Client: My target is the (2Fe-2S)-binding protein from a Clostridia bacterium: MLGKAVPNETVANLVKMNKSPINECKDYTICLNSKCKVAYFSEEDMLLTKDIKVPIWYKDDATEKYACYCNRVTIDEVKNATIENNVKNLKELMNYTNVMKNGQCKKNHPFGKCCSTELNKLIEKYKN

The starting nanobody, numbered sequentially like the target, is: QVQLVESGGGSVQAGGSLRLSCAASGRISSDMILAWFRQAPGKERENVAVIIVPAGFIYYAESVKGRFTISRDNAKNTVYLQMNSLKPEDTAVYYCAATDLGRIRPRDEGNYDYWGQGTQVTVSS

Predicted complex (target, then binder):
């Protein structure tokens, strides 16, 4: 199984093709396979990456790779800020980037959850 | 183009098992949805199971959950339906179906482009 449960609110907000509610009676799963064109699926619905308003950062077809979706801060911006400013933690990263500001992660992030975990991973990867 | 041929149907006593096979001639791509449907006498055709190949995700109808297993052998270009603990109400013609990946409702029969001829399963009491 290559998926993770996501809130229906997340899927409903991120679908390009209409503003109508997604099937509220079914749980959605995001596909974690980077080579797979499927974004979200349920028993009754399947949505492709091309049907979604934002690129999903780990997918091969992603046009942009965001680390923070609410403010569209890219992974490269986080990497550069961390290296150039000797950032050691998320609080310091917030001084140099717009990460974690005005959080609406249930609506904006493909997993429907806070981006702090992924941001901390990026800081650990690139800090001195 | 994909041609589908079902096999493995037959008659069995209630409580028994059968394994249906669906051989594909032609390309089954990694971007396909594969399904089994069935049609009992006098009833509309209904979804039994779905496999979404690239995601590896599987759905079962509630009436068969826990008793039936859909699986795929990539090397043999074949889809299987293992049917255990069979009941008389499972009596139907079983159809294999396939379609390309898209924004579709994978349990709706109208979304499937390729169909087999069907294989009869009869479960006696």
């Amino acid at each position: 199984m290559l998926g993770k449960a996501v809130p229906n609110e997340t899927v409903a907000n991120l679908v390009k093709m209409n503003k109508s509610p997604i099937n509220e009676c079914k749980d959605y799963t995001i596909c974690l396979n980077s080579k797979c064109k499927v974004a979200y699926f349920s028993e009754e619905d399947m949505l492709l990456t091309k049907d979604i308003k934002v690129p999903i950062w780990y997918k091969d077809d992603a046009t942009e790779k965001y680390a923070c979706y609410c403010n569209r801060v890219t992974i490269d911006e986080v990497k550069n800020a961390t290296i150039e400013n000797n950032v050691k933690n998320l609080k310091e990263l917030m001084n140099y980037t717009n990460v974690m500001k005005n959080g609406q992660c249930k609506k904006n992030h493909p997993f429907g959850k806070c981006c702090s975990t992924e941001l901390n991973k990026l800081i650990e990867k690139y800090k001195n | 183009q994909v041609q589908l041929v079902e096999s493995g149907g037959g008659s069995v006593q209630a409580g028994g098992s059968l394994r249906l096979s669906c051989a594909a001639s032609g390309r089954i791509s990694s971007d396909m949805i594969l399904a089994w449907f069935r049609q009992a006498p006098g009833k509309e055709r209904e979804n039994v199971a779905v496999i979404i190949v690239p995601a590896g995700f599987i759905y079962y109808a509630e009436s068969v959950k826990g008793r039936f297993t859909i699986s795929r052998d990539n090397a043999k270009n074949t889809v299987y339906l293992q049917m255990n603990s069979l009941k008389p109400e499972d009596t139907a013609v079983y159809y294999c179906a396939a379609t390309d990946l898209g924004r579709i409702r994978p349990r709706d029969e109208g979304n499937y482009d390729y169909w087999g001829q069907g294989t009869q399963v009869t479960v006696s009491s």

Consultant: Every structure and effect here comes from comparing computed models, and none is measured.

Client: What does p.Arg105Lys do in the nanobody's CDR3?

Consultant: Arg105 has no assignable partner, because the starting design has no reliable binding mode. The mutation is computed to be neutral. The placement stays uncertain with lysine, so the starting sequence remains the working design.

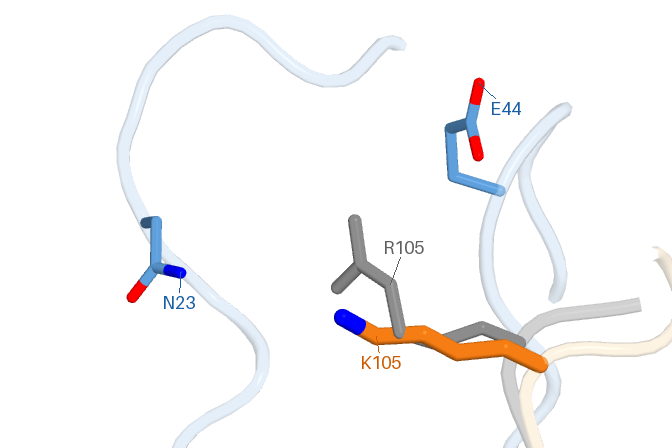
The p.Arg105Lys site near target Asn23 and Glu44, with the old side chain gray, the new one orange and target residues blue. The close-ups each come from a single predicted structure, whose polar contacts are dashed; the text follows the consensus of the predictions, so the two can differ.

Client: What about p.Ala55Val + p.Ile104Met?

Consultant: Neither Ala55, in CDR2, nor Ile104, in CDR3, has dependable contacts yet. This mutant is expected to enhance affinity and becomes the working design. Val55 rests against target Cys31, Val38 and Phe41, while Met104 lies against target Met46 and hydrogen-bonds to it, backbone to backbone. Valine plausibly fills that hydrophobic patch better than alanine, though either mutation could be responsible.

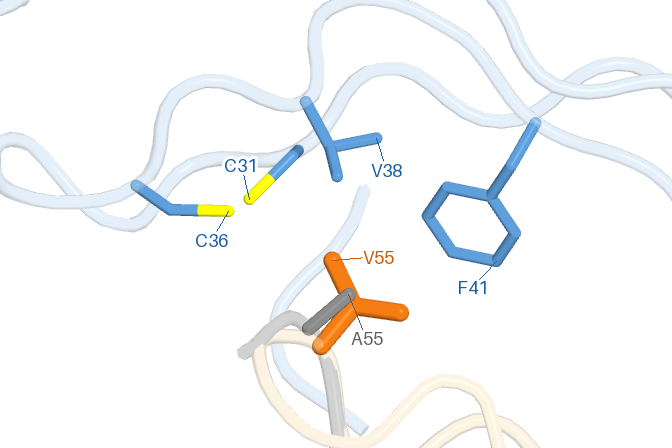
The p.Ala55Val site with target Cys31, Cys36, Val38 and Phe41.

Client: And going larger, with p.Val55Leu?

Consultant: Val55 sits on that patch of target Cys31, Val38 and Phe41. Predicted affinity is essentially unchanged, so valine stays. Leucine also reaches target Cys36, but nanobody Tyr59 loses touch with target Glu43, and the two changes may cancel.

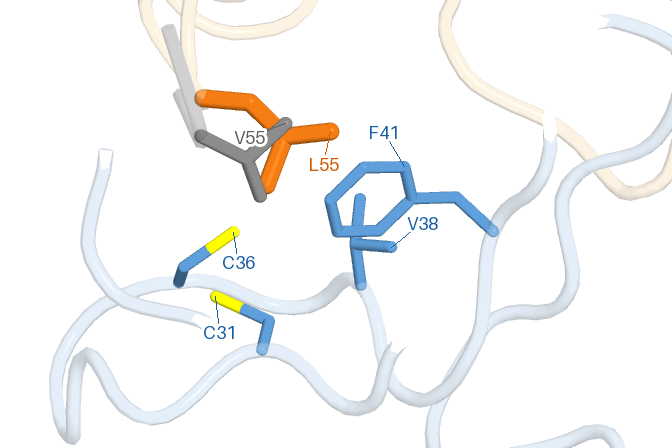
The p.Val55Leu site with target Cys31, Cys36, Val38 and Phe41.

Client: How does p.Tyr59Lys + p.Gly102Leu fare?

Consultant: Tyr59, in CDR2, leans on target Glu43, and Gly102, in CDR3, only grazes target Met46 and Leu48. The pair is computed to be unfavorable and is dropped. No reliable binding mode remains. Lysine may be a poor substitute for the ring despite the nearby acid, but its effect cannot be separated from leucine's.

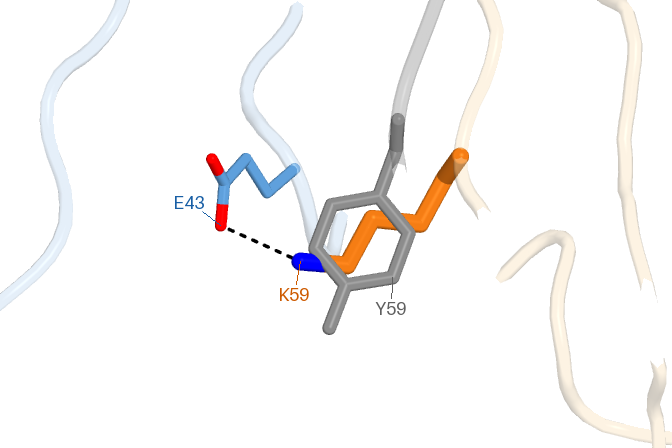
The p.Tyr59Lys site with target Glu43.

Client: What happens with p.Arg107Tyr?

Consultant: Arg107, in CDR3, forms a salt bridge with target Glu44. The swap is expected to reduce affinity, so arginine stays. The mutant cannot be placed with confidence, probably because uncharged tyrosine gives up the attraction to this acidic loop.

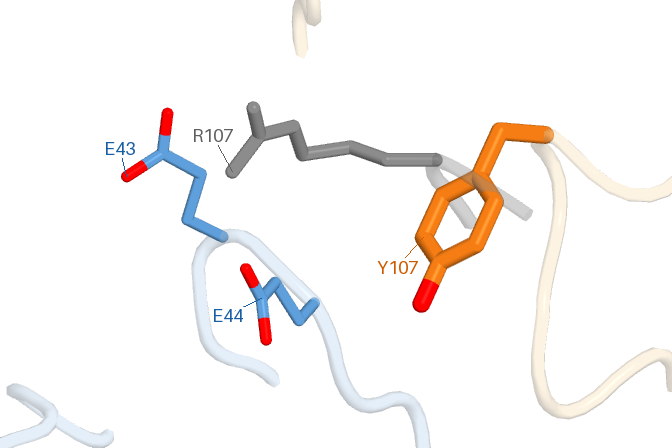
The p.Arg107Tyr site with target Glu43 and Glu44.

Client: And p.Pro54Tyr + p.Arg103Met?

Consultant: Pro54, in CDR2, touches target Cys36, while Arg103, in CDR3, lies along target Leu47 and Asp51. Together the mutations are computed to be unfavorable, and neither is kept. The model finds no settled arrangement. Replacing a compact, rigid proline with tyrosine could disturb CDR2, but that is conjecture when two positions change.

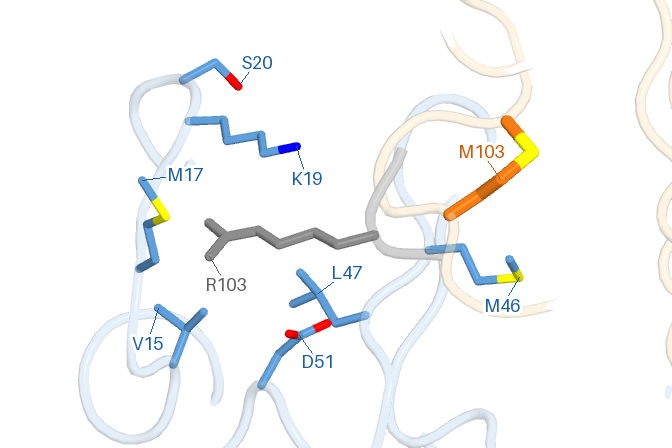
The p.Arg103Met site with target residues including Ser20, Met46, Leu47 and Asp51.

Client: What of p.Leu101Phe + p.Arg103Ile?

Consultant: Leu101, in CDR3, nestles among target Val38, Met46 and Leu48, and Arg103 still meets target Leu47 and Asp51. This combination is expected to reduce affinity and is set aside. Its position on the target is uncertain. A rigid ring may fit poorly where leucine sits, although isoleucine could also contribute.

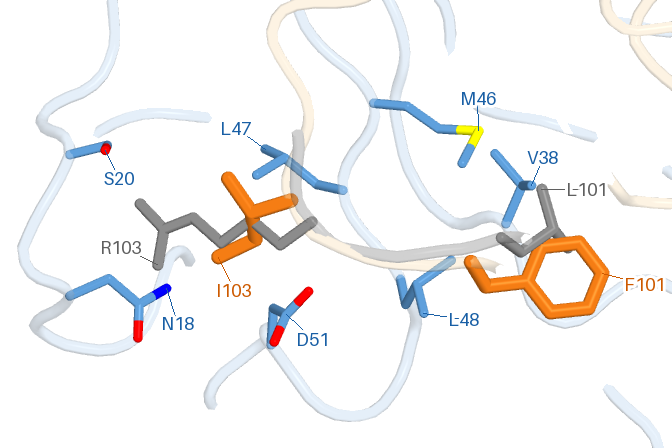
The p.Leu101Phe and p.Arg103Ile sites with target residues including Val38, Met46, Leu47, Leu48 and Asp51.

Client: Does p.Met32Trp in CDR1 matter?

Consultant: Met32 makes no consistent contact with the target. The computed effect is negligible, and methionine stays. Tryptophan finds no steady partner either, suggesting that this position lies outside the interface.

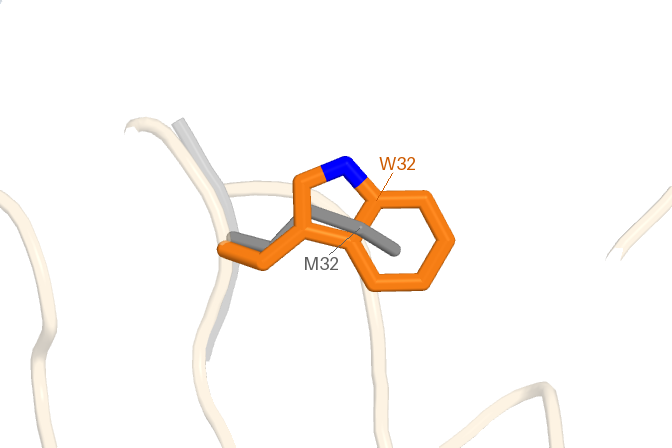
The p.Met32Trp site, with no target residue near enough to draw.

Client: What about p.Arg105Lys + p.Pro106Ile?

Consultant: In the working design, Arg105 pairs with target Glu44 through a salt bridge, and Pro106 rests on target Asp45. The mutant is expected to enhance affinity greatly and becomes the working design. Lys105 only brushes target Glu44 and Asp45, but Ile106 lies along Glu43, Glu44 and Asp45, forming a backbone hydrogen bond with Glu44. Nanobody Ile52 also gains contact with target Phe41, and Arg107 hydrogen-bonds to the target's Glu43 backbone.

Proline lacks the backbone NH that isoleucine can donate, which offers a plausible explanation, though this mutant does not isolate either mutation.

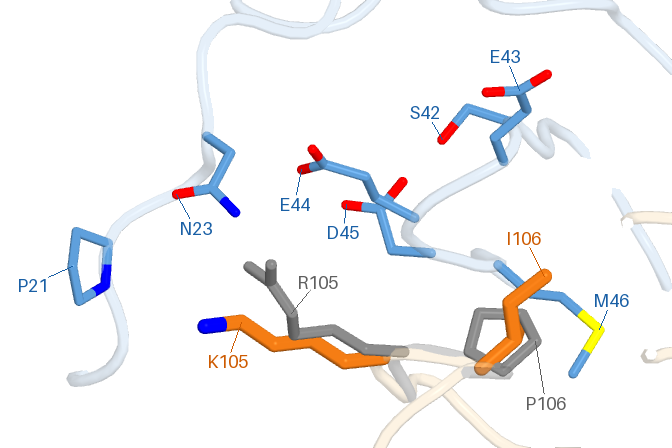
The p.Arg105Lys and p.Pro106Ile sites with target residues including Pro21, Glu43, Glu44 and Asp45.

Client: And p.Gly102Lys?

Consultant: Gly102 just skims target Met46 and Leu48. The mutation is computed to be favorable and joins the working design. Lysine scarcely touches those residues either. Nearby, nanobody Arg103 gains a hydrogen bond to the target's Ser20 backbone, while Met104 loses its packing against target Met46. The loop may settle differently, but the contacts do not clearly explain the gain.

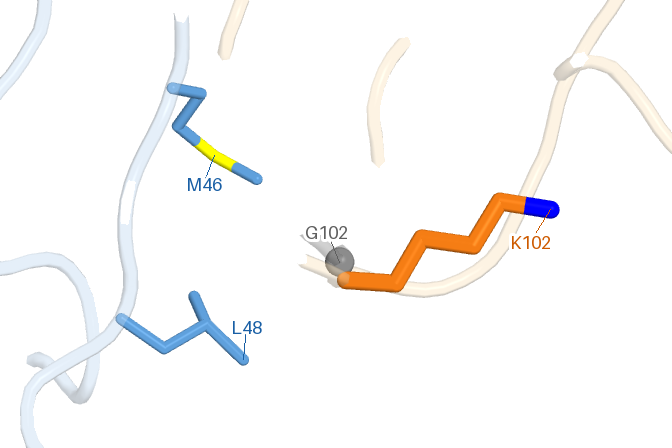
The p.Gly102Lys site with target Met46 and Leu48.

Client: How about p.Ile52Arg + p.Arg107Leu?

Consultant: Ile52, in CDR2, presses on target Phe41 and Met46. Arg107 has its salt bridge to target Glu44 and hydrogen bond to the Glu43 backbone, though it sits near the like-charged target Lys26. A large reduction in affinity is expected, so both originals stay. No dependable binding mode survives. Putting a charge on a hydrophobic surface and removing one from an acidic loop could each be costly.

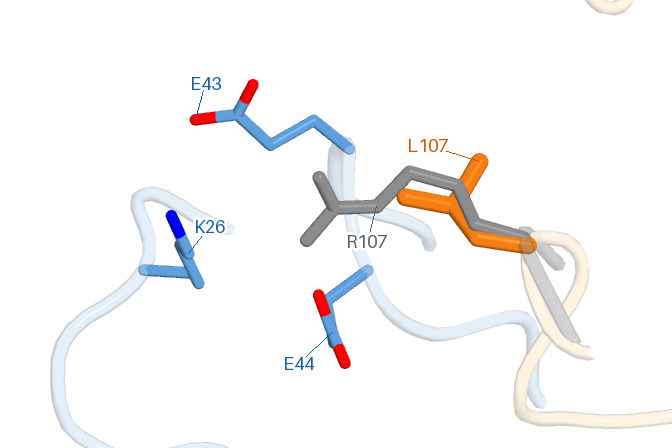
The p.Arg107Leu site, overlaid on the earlier design's pose, with target Lys26, Glu43 and Glu44.

Client: What does p.Arg103Gly do?

Consultant: Arg103 hydrogen-bonds to the target backbone at Lys16 and Ser20 and lies against Leu47 and Asp51. Removing its side chain is computed to be roughly neutral, and the working design stands. Glycine only grazes target Met46, Leu47, Leu48 and Asp51, while nanobody Ile106 picks up contact with target Asp45. Arginine's contacts therefore seem dispensable, which points more toward Tyr54 and Phe101 in the earlier paired mutants.

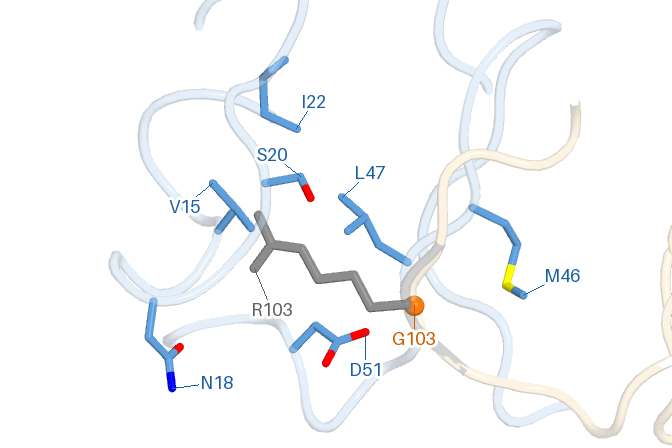
The p.Arg103Gly site with target residues including Ser20, Met46, Leu47 and Asp51.

Client: And reverting with p.Met104Ile + p.Lys105Arg?

Consultant: Met104 has its backbone bond with target Met46. Lys105 now lies against target Asp45, forming a salt bridge, and hydrogen-bonds to the target's Pro21 backbone. Expected affinity hardly moves, so the reversions are not adopted. Ile104 keeps the backbone bond and adds packing on Met46, Arg105 only brushes target Glu44 and Asp45, and Ile106 gains contact with Asp45. This suggests that Val55 and Ile106 account for most of the gains from their respective pairs.

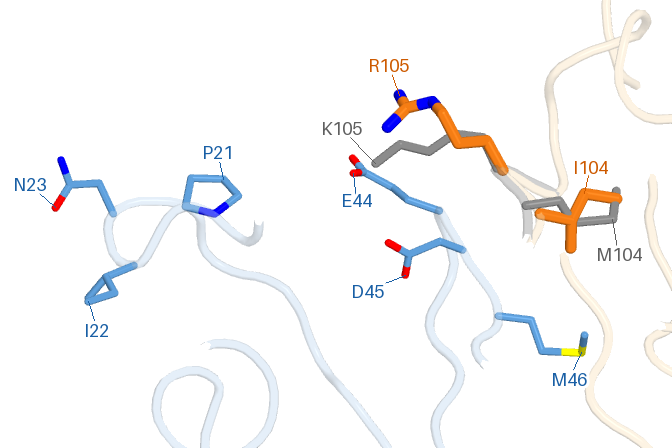
The p.Met104Ile and p.Lys105Arg sites with target residues including Pro21, Glu44, Asp45 and Met46.

Client: What about p.Gly56Tyr + p.Lys102Phe?

Consultant: Gly56, in CDR2, has no steady partner, and Lys102 makes only glancing contact with target Met46 and Leu48. The pair is computed to be strongly unfavorable and is discarded. The nanobody can no longer be placed reliably. The old contacts do not explain this, although glycine may permit a turn that tyrosine strains.

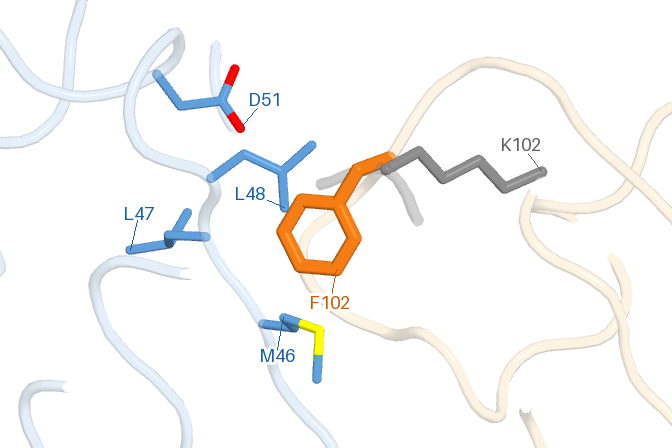
The p.Lys102Phe site with target Met46, Leu47, Leu48 and Asp51.

Client: How does p.Val55Gly + p.Arg107Asn fare?

Consultant: Val55 covers target Cys31, Val38 and Phe41, while Arg107 holds target Glu43 and Glu44. This mutant is expected to reduce affinity sharply and is not kept. Gly55 makes a backbone hydrogen bond to target Asn33, and Asn107 hardly reaches the glutamates.

The nanobody also shifts. Its Phe57 leaves target Ser42 and Glu43, and its Leu101 moves from target Val38 to Lys37. New salt bridges join nanobody Asp31 to target Lys37 and nanobody Arg103 to target Asp45, but apparently cannot make up for the lost packing and charge pairing.

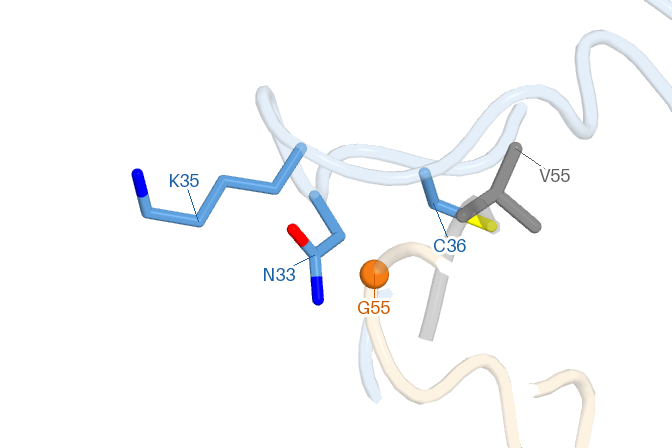
The p.Val55Gly site, with the old binder overlaid on the new pose, beside target Asn33, Lys35 and Cys36.

Client: And p.Ile106Ser?

Consultant: Ile106 lies against target Glu43 and Glu44 and shares a backbone hydrogen bond with Glu44. The change is computed to be highly unfavorable, so isoleucine stays. No trustworthy arrangement emerges. Serine has a backbone NH too, so that alone seems insufficient. Isoleucine's branched side chain probably supplies packing and favors an extended backbone.

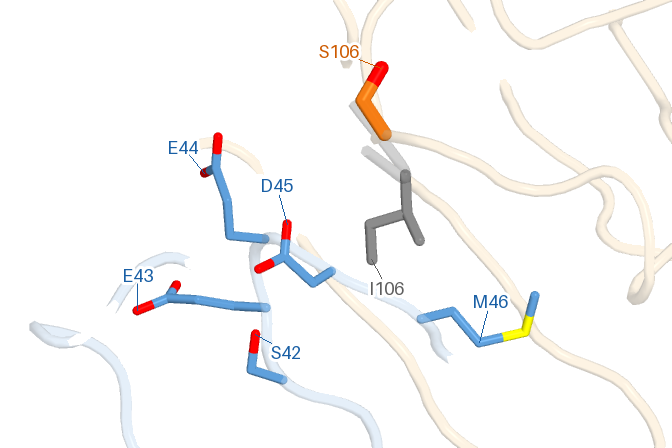
The p.Ile106Ser site, overlaid on the earlier design's pose, with target Ser42 through Met46.

Client: What happens with p.Phe57Gln + p.Ile106Asn?

Consultant: Phe57, in CDR2, spreads over target Phe41, Ser42 and Glu43, next to where Ile106 meets Glu43 and Glu44. Affinity is expected to fall steeply, and the mutant is dropped. Its binding mode is unresolved. Another polar residue at 106 could be enough to explain this, so the cost of losing Phe57 remains unknown.

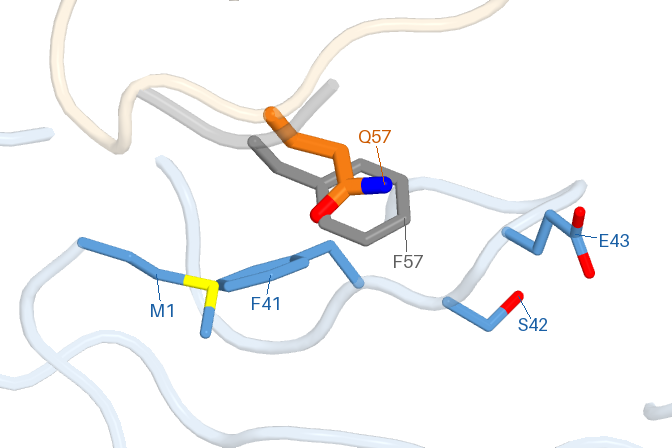
The p.Phe57Gln site with target Met1, Phe41, Ser42 and Glu43.

Client: Which design comes out best overall?

Consultant: The working design, carrying p.Ala55Val + p.Gly102Lys + p.Ile104Met + p.Arg105Lys + p.Pro106Ile. It is expected to enhance affinity greatly over the start, although its modelled interface is only moderately confident.

Its sequence is: QVQLVESGGGSVQAGGSLRLSCAASGRISSDMILAWFRQAPGKERENVAVIIVPVGFIYYAESVKGRFTISRDNAKNTVYLQMNSLKPEDTAVYYCAATDLKRMKIRDEGNYDYWGQGTQVTVSS

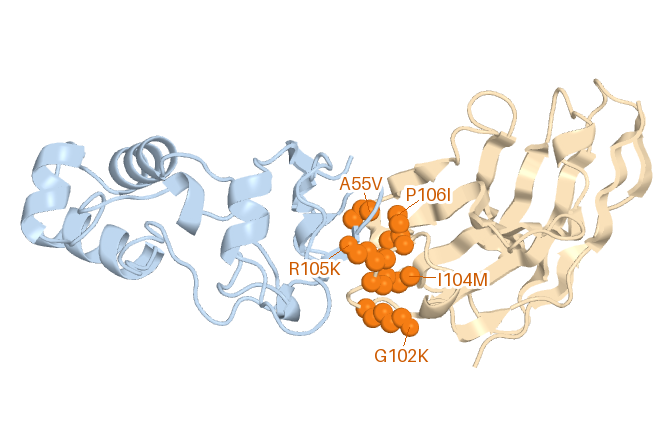
The final complex, with the target pale blue, the nanobody pale orange and side chains that differ from the start as orange spheres.

Client: So what does this target want from a binder?

Consultant: The predictions favor hydrophobic cover for target Cys31, Val38, Phe41, Met46 and Leu48. The nanobody supplies it with valine or leucine at 55, together with Ile52, Phe57 and Leu101, though those last three are changed only in pairs. They also favor CDR3 running along target Glu43 to Met46, with backbone hydrogen bonds from positions 104 and 106, a branched hydrophobic isoleucine at 106, and a positive arginine at 107 for Glu44. Lysine is preferred to glycine at 102, for unclear reasons, while positions 32, 103, 104 and 105 tolerate some variation.

The predictions argue against small polar residues, and probably proline, at 106, and against losing the charge at 107. On weaker evidence from paired mutations, they also discourage a charge at 52, glycine at 55, and aromatic rings at 54, 56, 101 or 102.